# Mutational analysis of a nanobody designed against a DsrH family protein

The target was a DsrH family protein from Cycloclasticus.

Target sequence: MLYIVNKRTEALDSCIERVMSNDVVLLIEEAVLATVITKPPSILSKPIDQVQIYALSPDMKARGIDVNRCYEHIRYVDYAGFVELVENNNPVRSCC

Starting nanobody sequence: QVKLQESGGGLVQPGESLTLSCAVSVRDDEVLLQGWYRQAPGKQREMVASIRRNDRTDYLDSVKGRFTVSRDNTKNTVKLQMNSLKPEDTAIYYCNAVTLGGDTVEAYWGQGTQVTVSS

Backbone model:
Amino acid sequence: MLYIVNKRTEALDSCIERVMSNDVVLLIEEAVLATVITKPPSILSKPIDQVQIYALSPDMKARGIDVNRCYEHIRYVDYAGFVELVENNNPVRSCC
Amino acid sequence: QVKLQESGGGLVQPGESLTLSCAVSVRDDEVLLQGWYRQAPGKQREMVASIRRNDRTDYLDSVKGRFTVSRDNTKNTVKLQMNSLKPEDTAIYYCNAVTLGGDTVEAYWGQGTQVTVSS
Repeated sequence: MLYIVNKRTEALDSCIERVMSNDVVLLIEEAVLATVITKPPSILSKPIDQVQIYALSPDMKARGIDVNRCYEHIRYVDYAGFVELVENNNPVRSCC
Repeated sequence: QVKLQESGGGLVQPGESLTLSCAVSVRDDEVLLQGWYRQAPGKQREMVASIRRNDRTDYLDSVKGRFTVSRDNTKNTVKLQMNSLKPEDTAIYYCNAVTLGGDTVEAYWGQGTQVTVSS
């Protein structure tokens, strides 16, 4: 299953609680801020076993986020990658 | 149910222009991302232009400055203006939309329209 998260709030935390092995998470819009290494650490500070975490690169750029300041297990996709994730990971849900 | 229908393809000479249109039929869904893709025989499908719900756009490097994607929200129509066409632009062009309905996200594709630029 693919989960799409657009907010950094409790929606992200709730989504992470529900993920299972082989699920994929895509962070878009404001949620991409959770990739940044912070103190205290974000919920994304540790990899989730058998779960891939992606962030949308255009949304990272729009917020001036340097990937060198982000957790190392985060992967990145462009708009084409966004579409591919949606196509290849049925069902796809939004985490509100 | 979302439906996409492309139009505007055809045969042209190098240096000429075409305008592709994509009619998007949606009812209650939000459109998160729309775009144009192309696929030439024996090649992988590639993104040509994308437009977000906030009108932010992105383009394939080889078409920047020649192609322009735009959206008419009143008619749910996405257009691709293709100027200075080259033989390398020959492909089937597909319209795409990523939609959100309730908490469900889906990707939709049109059937494609042929663009041929003679060599």

All structures, and whether each change helped or hurt binding, were computed rather than measured.

(1) The first variant combined the binder mutations Leu33→Ala in CDR1 and Leu100→Gly in CDR3. Leu33 had rested against target Tyr79 and Phe82, while Leu100 had only grazed target Ser94. The result was a predicted loss, and the starting design was kept. Ala33 still reached Tyr79 but not Phe82, and Gly100 made no lasting contact. Reduced cover of the aromatic pair may have contributed, as may a more flexible CDR3.

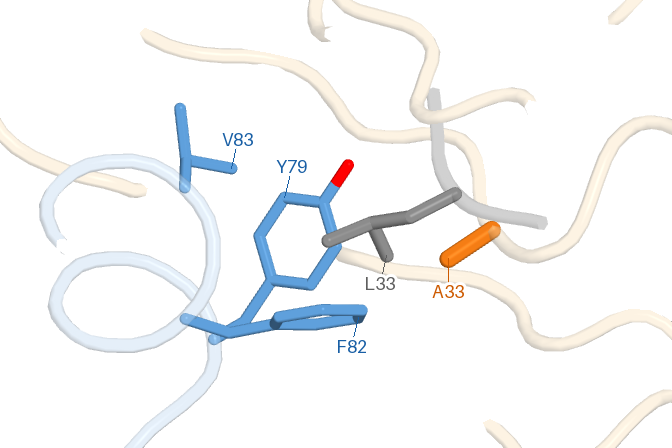
Leu33→Ala, with the old side chain in gray, the new one in orange, and target Tyr79, Phe82 and Val83 in blue. These views use one predicted model apiece and draw its polar contacts as dashes; only those that persist from model to model count as bonds in the text.

(2) Arg53→Lys in CDR2 was paired with Val105→Leu in CDR3. Arg53 had formed a salt bridge with target Glu29; Val105 had touched target Ile4, Val86 and Val92, sharing a backbone hydrogen bond with the last. The modelled interface deteriorated. Lys53 held no stable contact, Leu105 exchanged Val86 for target Phe82 and lost the backbone bond, and binder Val98 gained target Val83. Leucine may have fitted poorly enough to disturb the backbone pairing.

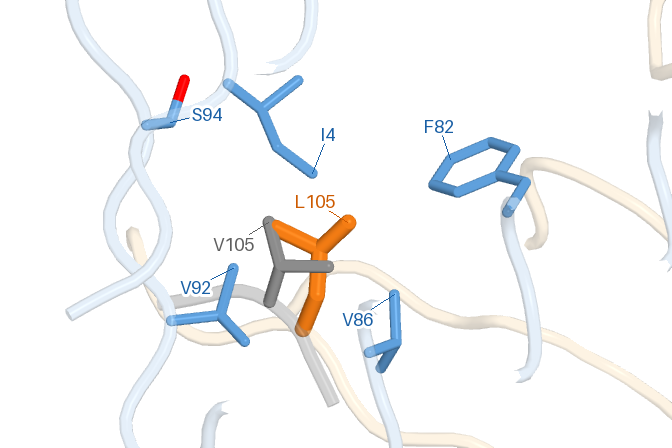
Val105→Leu among target Ile4, Phe82, Val86, Val92 and Ser94.

(3) Leu100→Phe and Glu106→Phe replaced two CDR3 residues that had only brushed target Ser94 and Val86, respectively. A loss was predicted relative to the starting design. Phe100 settled against Ser94, whereas Phe106 remained at the margin of Val86. The two large hydrophobic rings probably found too little nonpolar surface to bury themselves against.

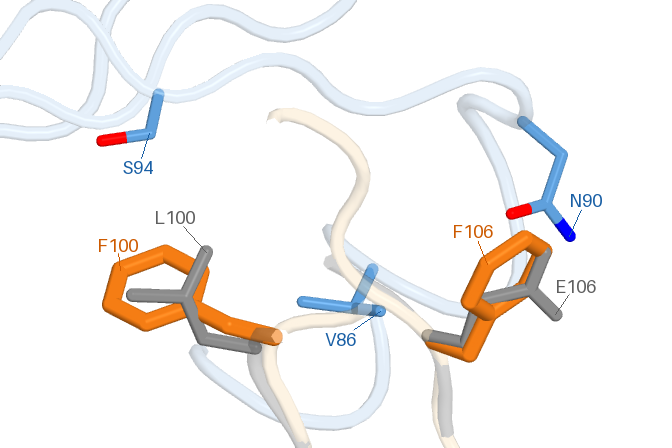
Leu100→Phe and Glu106→Phe with target Val86, Asn90 and Ser94.

(4) The next variant carried Asp58→His in CDR2 and Asp103→Tyr in CDR3. Asp58 had lain against target Tyr79, and Asp103 had made a salt bridge with target Arg93 and a backbone hydrogen bond with target Ser94. Together the mutations gave a predicted loss. His58 stayed on Tyr79, joined by binder Met47. Tyr103 kept the backbone bond and reached target Cys96, but this added packing apparently did not replace the charge pair.

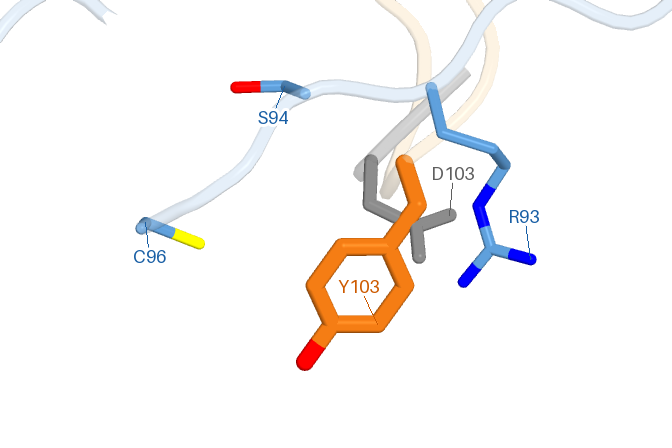
Asp103→Tyr beside target Arg93, Ser94 and Cys96.

(5) Leu33→Met and Asp103→Ala altered both the residue covering target Tyr79 and Phe82 and the one bonded to target Arg93 and Ser94. The predicted loss was large. The nanobody could not be placed reliably on the target, so no new contacts could be assigned. Alanine cannot form a salt bridge, and disturbing two separate anchoring points may have been more than the interface could absorb.

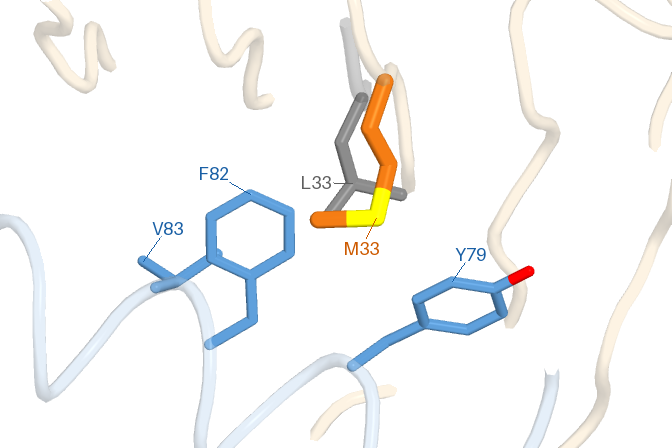
Leu33→Met with target Tyr79, Phe82 and Val83.

(6) Asp58→Asn neutralised a side chain lying on target Tyr79, and Asn96→Gly removed one in CDR3 that had touched target Val83. The modelled interface deteriorated sharply, leaving the starting design as the best design so far. No dependable binding arrangement emerged, so contacts could not explain the result. Glycine may have loosened the base of CDR3.

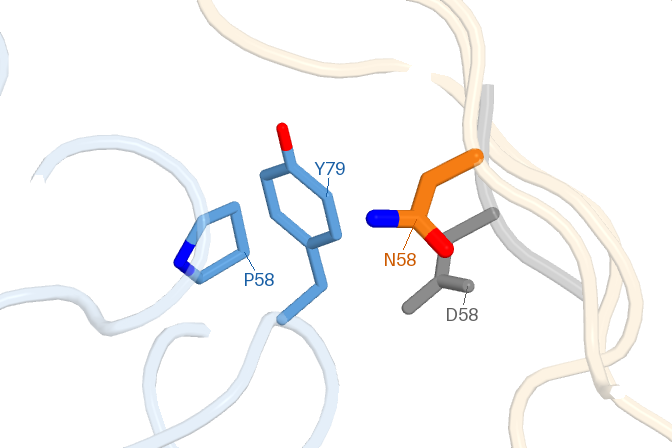
Asp58→Asn near target Pro58 and Tyr79.

(7) Val98→Ile and Thr104→Glu were both in CDR3, where Val98 had contacted target Phe82 and Thr104 had scarcely reached target Val92. This variant produced a predicted gain and became the best design so far. Ile98 spanned target Phe82, Val83 and Val86, and Glu104 lay against target Arg93 without forming a salt bridge. One extra carbon at position 98 plausibly filled space along the hydrophobic face of the target helix, although either mutation could have supplied the gain.

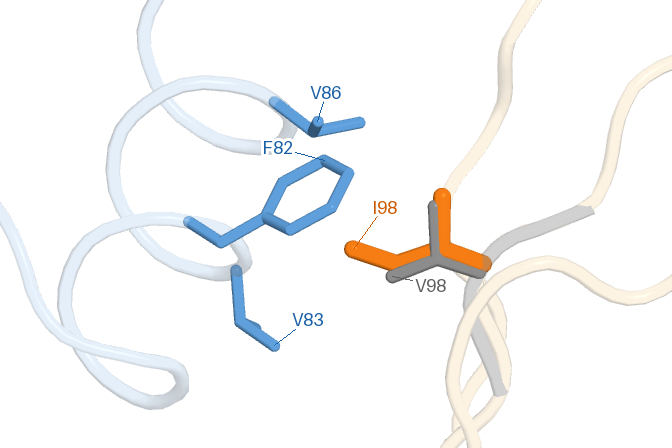
Val98→Ile with target Phe82, Val83 and Val86.

(8) On this new background, Asn96→Thr and Leu100→His changed a residue touching target Val83 and one at the fringe of target Ser94. The pair led to a predicted loss and was dropped. His100 packed against Ser94 and hydrogen-bonded to it, and binder Met47 gained contact with target Tyr79 and Ala80, but Thr96 had no persistent partner. Asparagine may have supported the base of the loop in a way the added contacts could not offset.

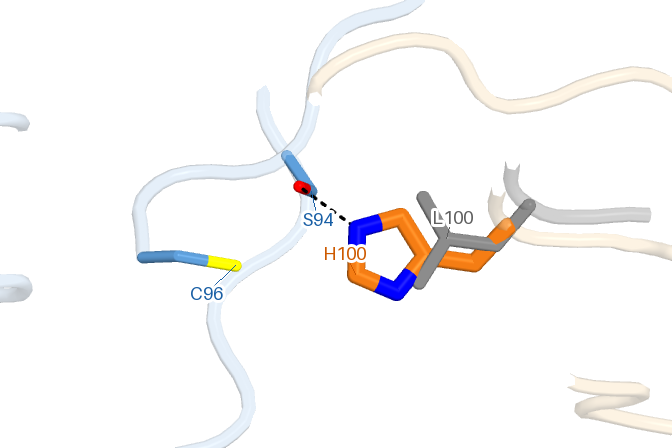
Leu100→His beside target Ser94 and Cys96.

(9) Glu104→Val was combined with Val105→Leu. Glu104 had leaned on target Arg93, and Val105 on target Ile4, Val86 and Val92. Against the best design so far, the modelled interface deteriorated. Val104 only skimmed Val92 and Arg93, while Leu105 kept the backbone bond to Val92 and traded Val86 for target Phe82 and Ser94. Binder Arg56 also lost a contact with target Ala62. Removing an acid beside Arg93 and a poor fit of leucine were both plausible causes.

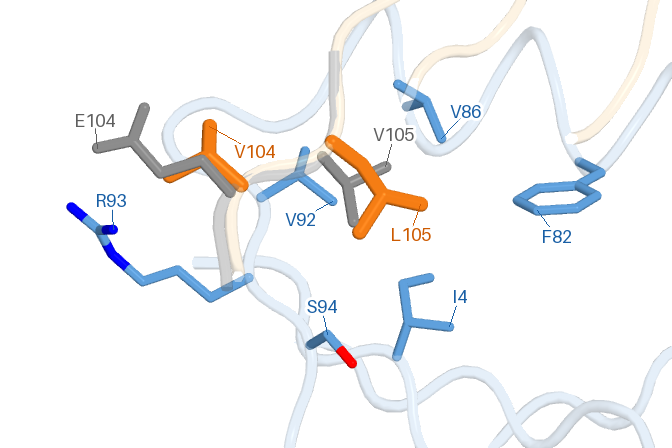
Val105→Leu and Glu104→Val with target Ile4, Phe82, Val86, Val92, Arg93 and Ser94.

(10) Arg53→Tyr and Asp103→Glu replaced the salt-bridge partners of target Glu29 and Arg93, respectively. Predicted binding was essentially unchanged, and neither mutation was retained. Tyr53 lay against Glu29, and Glu103 preserved the salt bridge and backbone bond while reaching target Cys96. Binder Leu32 and Tyr37 gained target Phe82 and Val83, respectively, but binder Glu30 approached the similarly charged Glu29. Either acid seemed workable at position 103 in this setting.

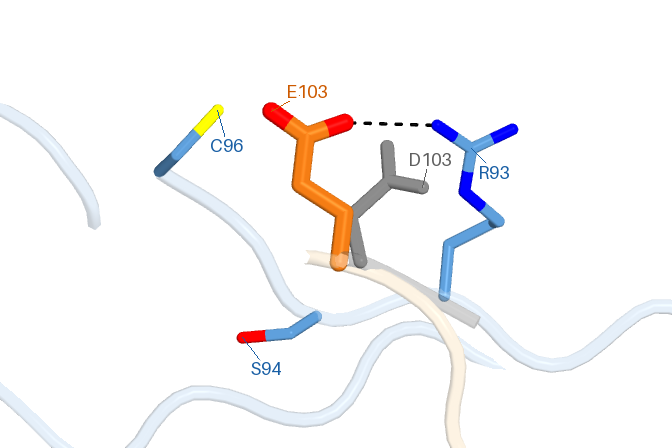
Asp103→Glu with target Arg93, Ser94 and Cys96.

(11) Arg56→Asp reversed a CDR2 charge beside target Ala62, and Val105→Tyr enlarged the residue on target Ile4, Val86 and Val92. The modelled interface improved greatly, and both mutations were carried forward. Asp56 packed against target Tyr79 and hydrogen-bonded to it; Tyr105 covered Ile4, Val92 and target Ser94 with its backbone bond intact. Binder Tyr37 and Met47 gained target Val83 and Ala80, respectively. A polar partner for Tyr79 and a flat ring across the target strands may both have helped, outweighing the loss of binder Arg53's salt bridge and the approach of binder Asp58 to target Asp78.

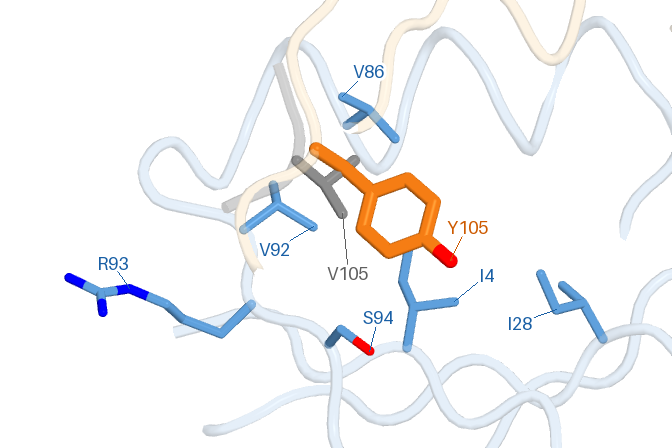
Val105→Tyr among target Ile4, Ile28, Val86, Val92, Arg93 and Ser94.

(12) Ile98→Leu and Tyr105→Leu followed. Ile98 had covered target Phe82, Val83 and Val86, and Tyr105 had covered target Ile4, Val92 and Ser94. The outcome was a predicted loss. Both leucines kept those partners, and Leu105 added Phe82, although binder Ala107 lost Val86. The contacts alone explained little; leucine may have matched these surfaces less closely than the residues it replaced.

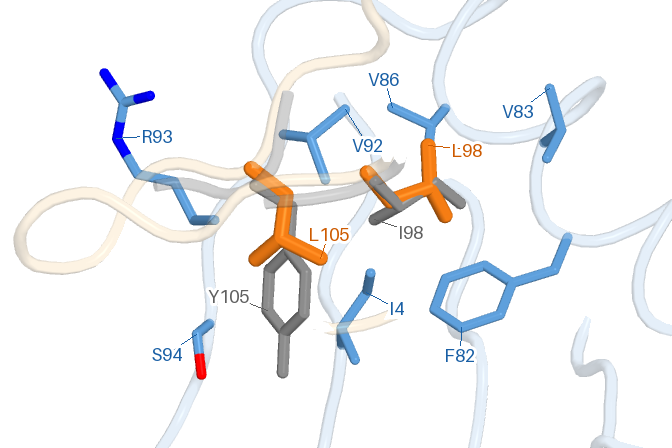
Tyr105→Leu and Ile98→Leu with target residues including Ile4, Phe82, Val83, Val86 and Val92.

(13) Asp55→Gly changed a CDR2 residue with no regular target partner, while Tyr105→Thr removed the ring lying over target Ile4, Val92 and Ser94. A large loss was predicted. Gly55 likewise made no lasting contact, and Thr105 touched Ile4, Val92 and target Val86 but lacked the backbone bond. A small, partly polar side chain probably anchored this segment poorly, though an effect of glycine on CDR2 could not be excluded.

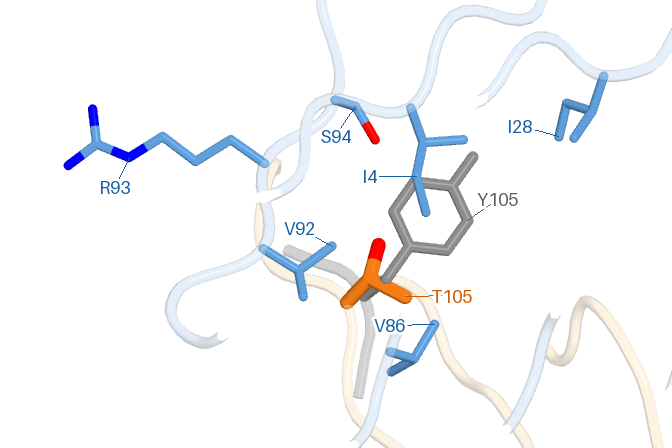
Tyr105→Thr with target Ile4, Ile28, Val86, Val92, Arg93 and Ser94.

(14) Asn96→Ile and Ala107→Pro lay at opposite ends of CDR3, where the original residues had touched target Val83 and Val86, respectively. The modelled interface deteriorated severely. Both contacts survived, Pro107 added target Glu87, and binder Met47 reached target Tyr79, but binder Ser50 and Asp56 no longer packed against that ring. Binder Asp58 also left target Asp78. Proline's rigid backbone or isoleucine's branching may have reshaped CDR3 and shifted the nanobody on the target.

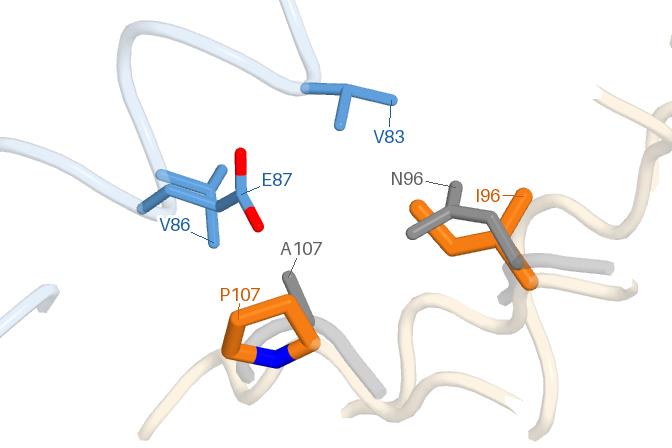
Ala107→Pro and Asn96→Ile beside target Val83, Val86 and Glu87.

(15) Thr57→Ile, at a CDR2 position without stable target contact, accompanied Ala107→Leu, at a position touching target Val86. A gain was predicted, and this variant became the best design so far. Leu107 lay against target Val83 and Glu87 instead, while binder Asn96 and Trp109 gave up packing with those two residues, respectively. Ile57 still had no target partner. Leucine's longer reach along the helix was a plausible cause, but an indirect contribution from Ile57 remained possible.

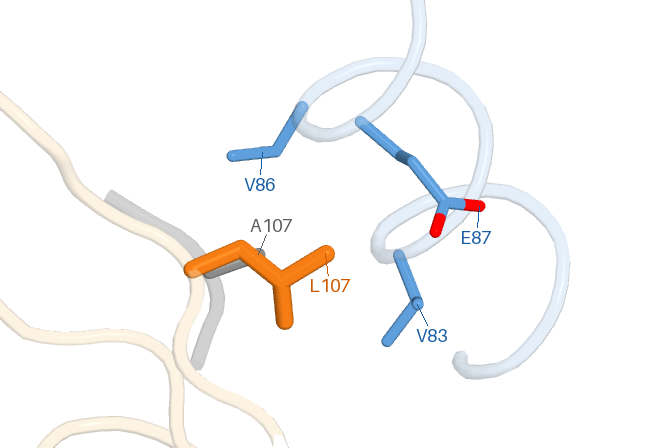
Ala107→Leu beside target Val83, Val86 and Glu87.

(16) Asp29→Ser and Asp58→Ala removed two binder acids. Asp29 in CDR1 had made no consistent contact, whereas Asp58 had rested on target Tyr79 near the negative charge of target Asp78. The modelled interface neither improved nor deteriorated appreciably, and the variant was set aside. Ser29 remained unengaged, and Ala58 kept the Tyr79 contact without the like-charge pairing, which suggested that the repulsion had cost little.

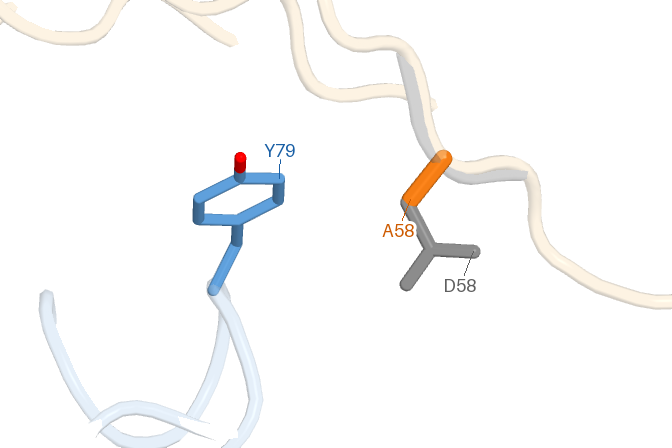
Asp58→Ala next to target Tyr79.

(17) Leu33→Pro was tested with Asp103→Glu. Leu33 had covered target Tyr79 and Phe82, and Asp103 had bonded to target Arg93 and Ser94. The variant showed a large predicted loss. Pro33 touched both rings, but Glu103 kept only the backbone bond. Binder Asp56 lost its packing against Tyr79, Asp58 moved from target Asp78, and Arg53 regained target Glu29. Because Glu103 had been tolerated in variant 10, backbone distortion by proline seemed the likelier cause.

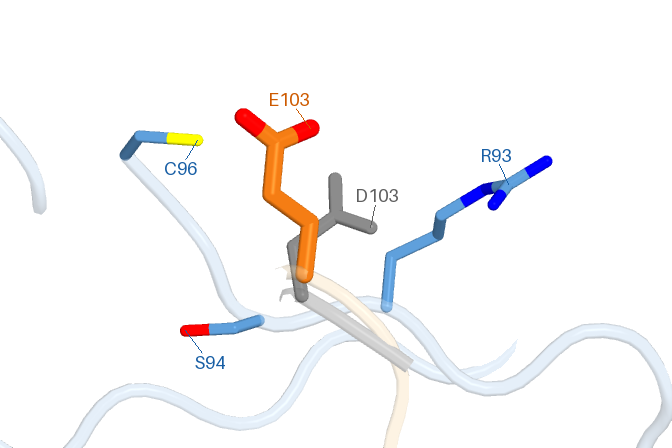
Asp103→Glu near target Arg93, Ser94 and Cys96.

(18) Leu33→Gly removed the side chain on target Tyr79 and Phe82, and Tyr105→Trp enlarged the ring on target Ile4, Val92, Arg93 and Ser94. The modelled interface deteriorated. Trp105 added target Ile28 and Phe82 and hydrogen-bonded to Ser94, and binder Arg53 again paired with target Glu29. Tyr79 bonded to the backbone of binder Gly33 and Gly35 and touched Met47, but lost binder Asp56 and Asp58. This rearrangement may have outweighed any benefit of tryptophan.

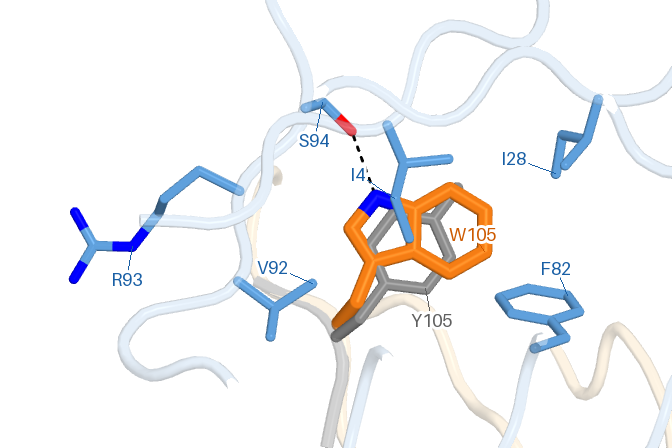
Tyr105→Trp among target Ile4, Ile28, Phe82, Val92, Arg93 and Ser94.

(19) Asp58→Ala was paired with Glu106→His. Asp58 had sat on target Tyr79 close to target Asp78, and Glu106 had made only glancing contact with target Val86. No appreciable change was predicted, and the best design so far was kept. Ala58 remained on Tyr79 and His106 stayed peripheral, consistent with neither acid being essential.

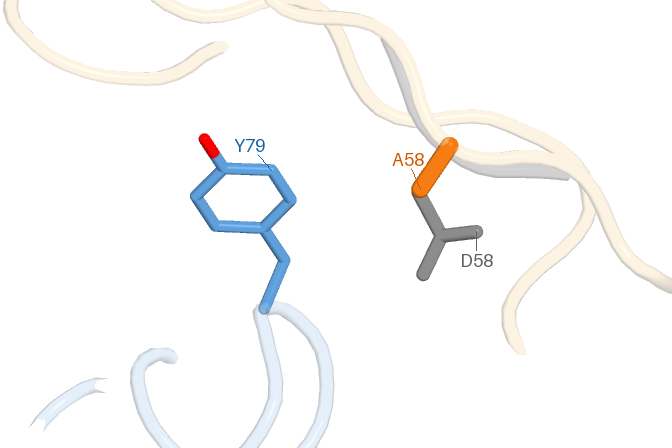
Asp58→Ala with target Tyr79.

The best design overall was variant 15, a large predicted gain over the start. It carried Arg56→Asp, Thr57→Ile, Val98→Ile, Thr104→Glu, Val105→Tyr and Ala107→Leu.

Final nanobody sequence: QVKLQESGGGLVQPGESLTLSCAVSVRDDEVLLQGWYRQAPGKQREMVASIRRNDDIDYLDSVKGRFTVSRDNTKNTVKLQMNSLKPEDTAIYYCNAITLGGDEYELYWGQGTQVTVSS

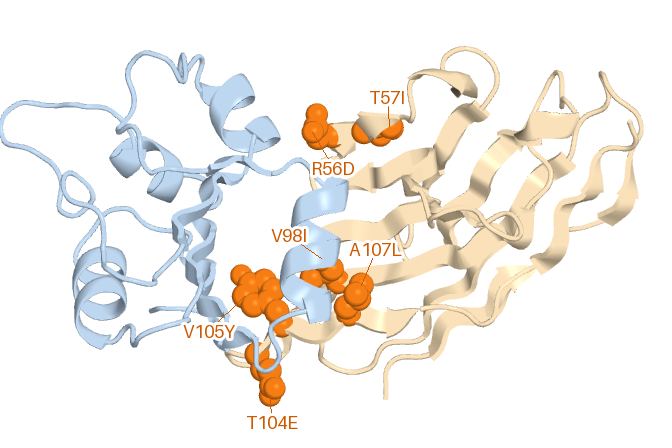
The final complex, with the target in pale blue, the binder in pale orange and the side chains that differ from the start as orange spheres.

The predictions favored hydrophobic cover of the target helix bearing Tyr79, Phe82, Val83 and Val86, supplied by binder Leu33, Ile98 and Leu107 with framework Tyr37, Met47 and Trp109. Along target Val92 to Ser94, they favored backbone pairing from binder positions 103 and 105, with an acid at 103 facing target Arg93 and tyrosine at 105. Polar contacts completed the site: binder Asp56 hydrogen-bonded to target Tyr79, and binder Arg45 and Arg52 paired with target Glu87 and Asp59. Binder positions 53, 58 and 106 tolerated some change.

Because mutations came in pairs, preferences at single positions remained inferences. The predictions disfavored variants that replaced binder Leu33, Asn96 or Leu100, removed the acid at 103, put leucine or threonine at 105, or introduced proline at 33 or 107. Extra contacts alone did not ensure a predicted gain; the favored variants enlarged side chains on the target's hydrophobic surface while preserving the backbone pairing and the packing around target Tyr79.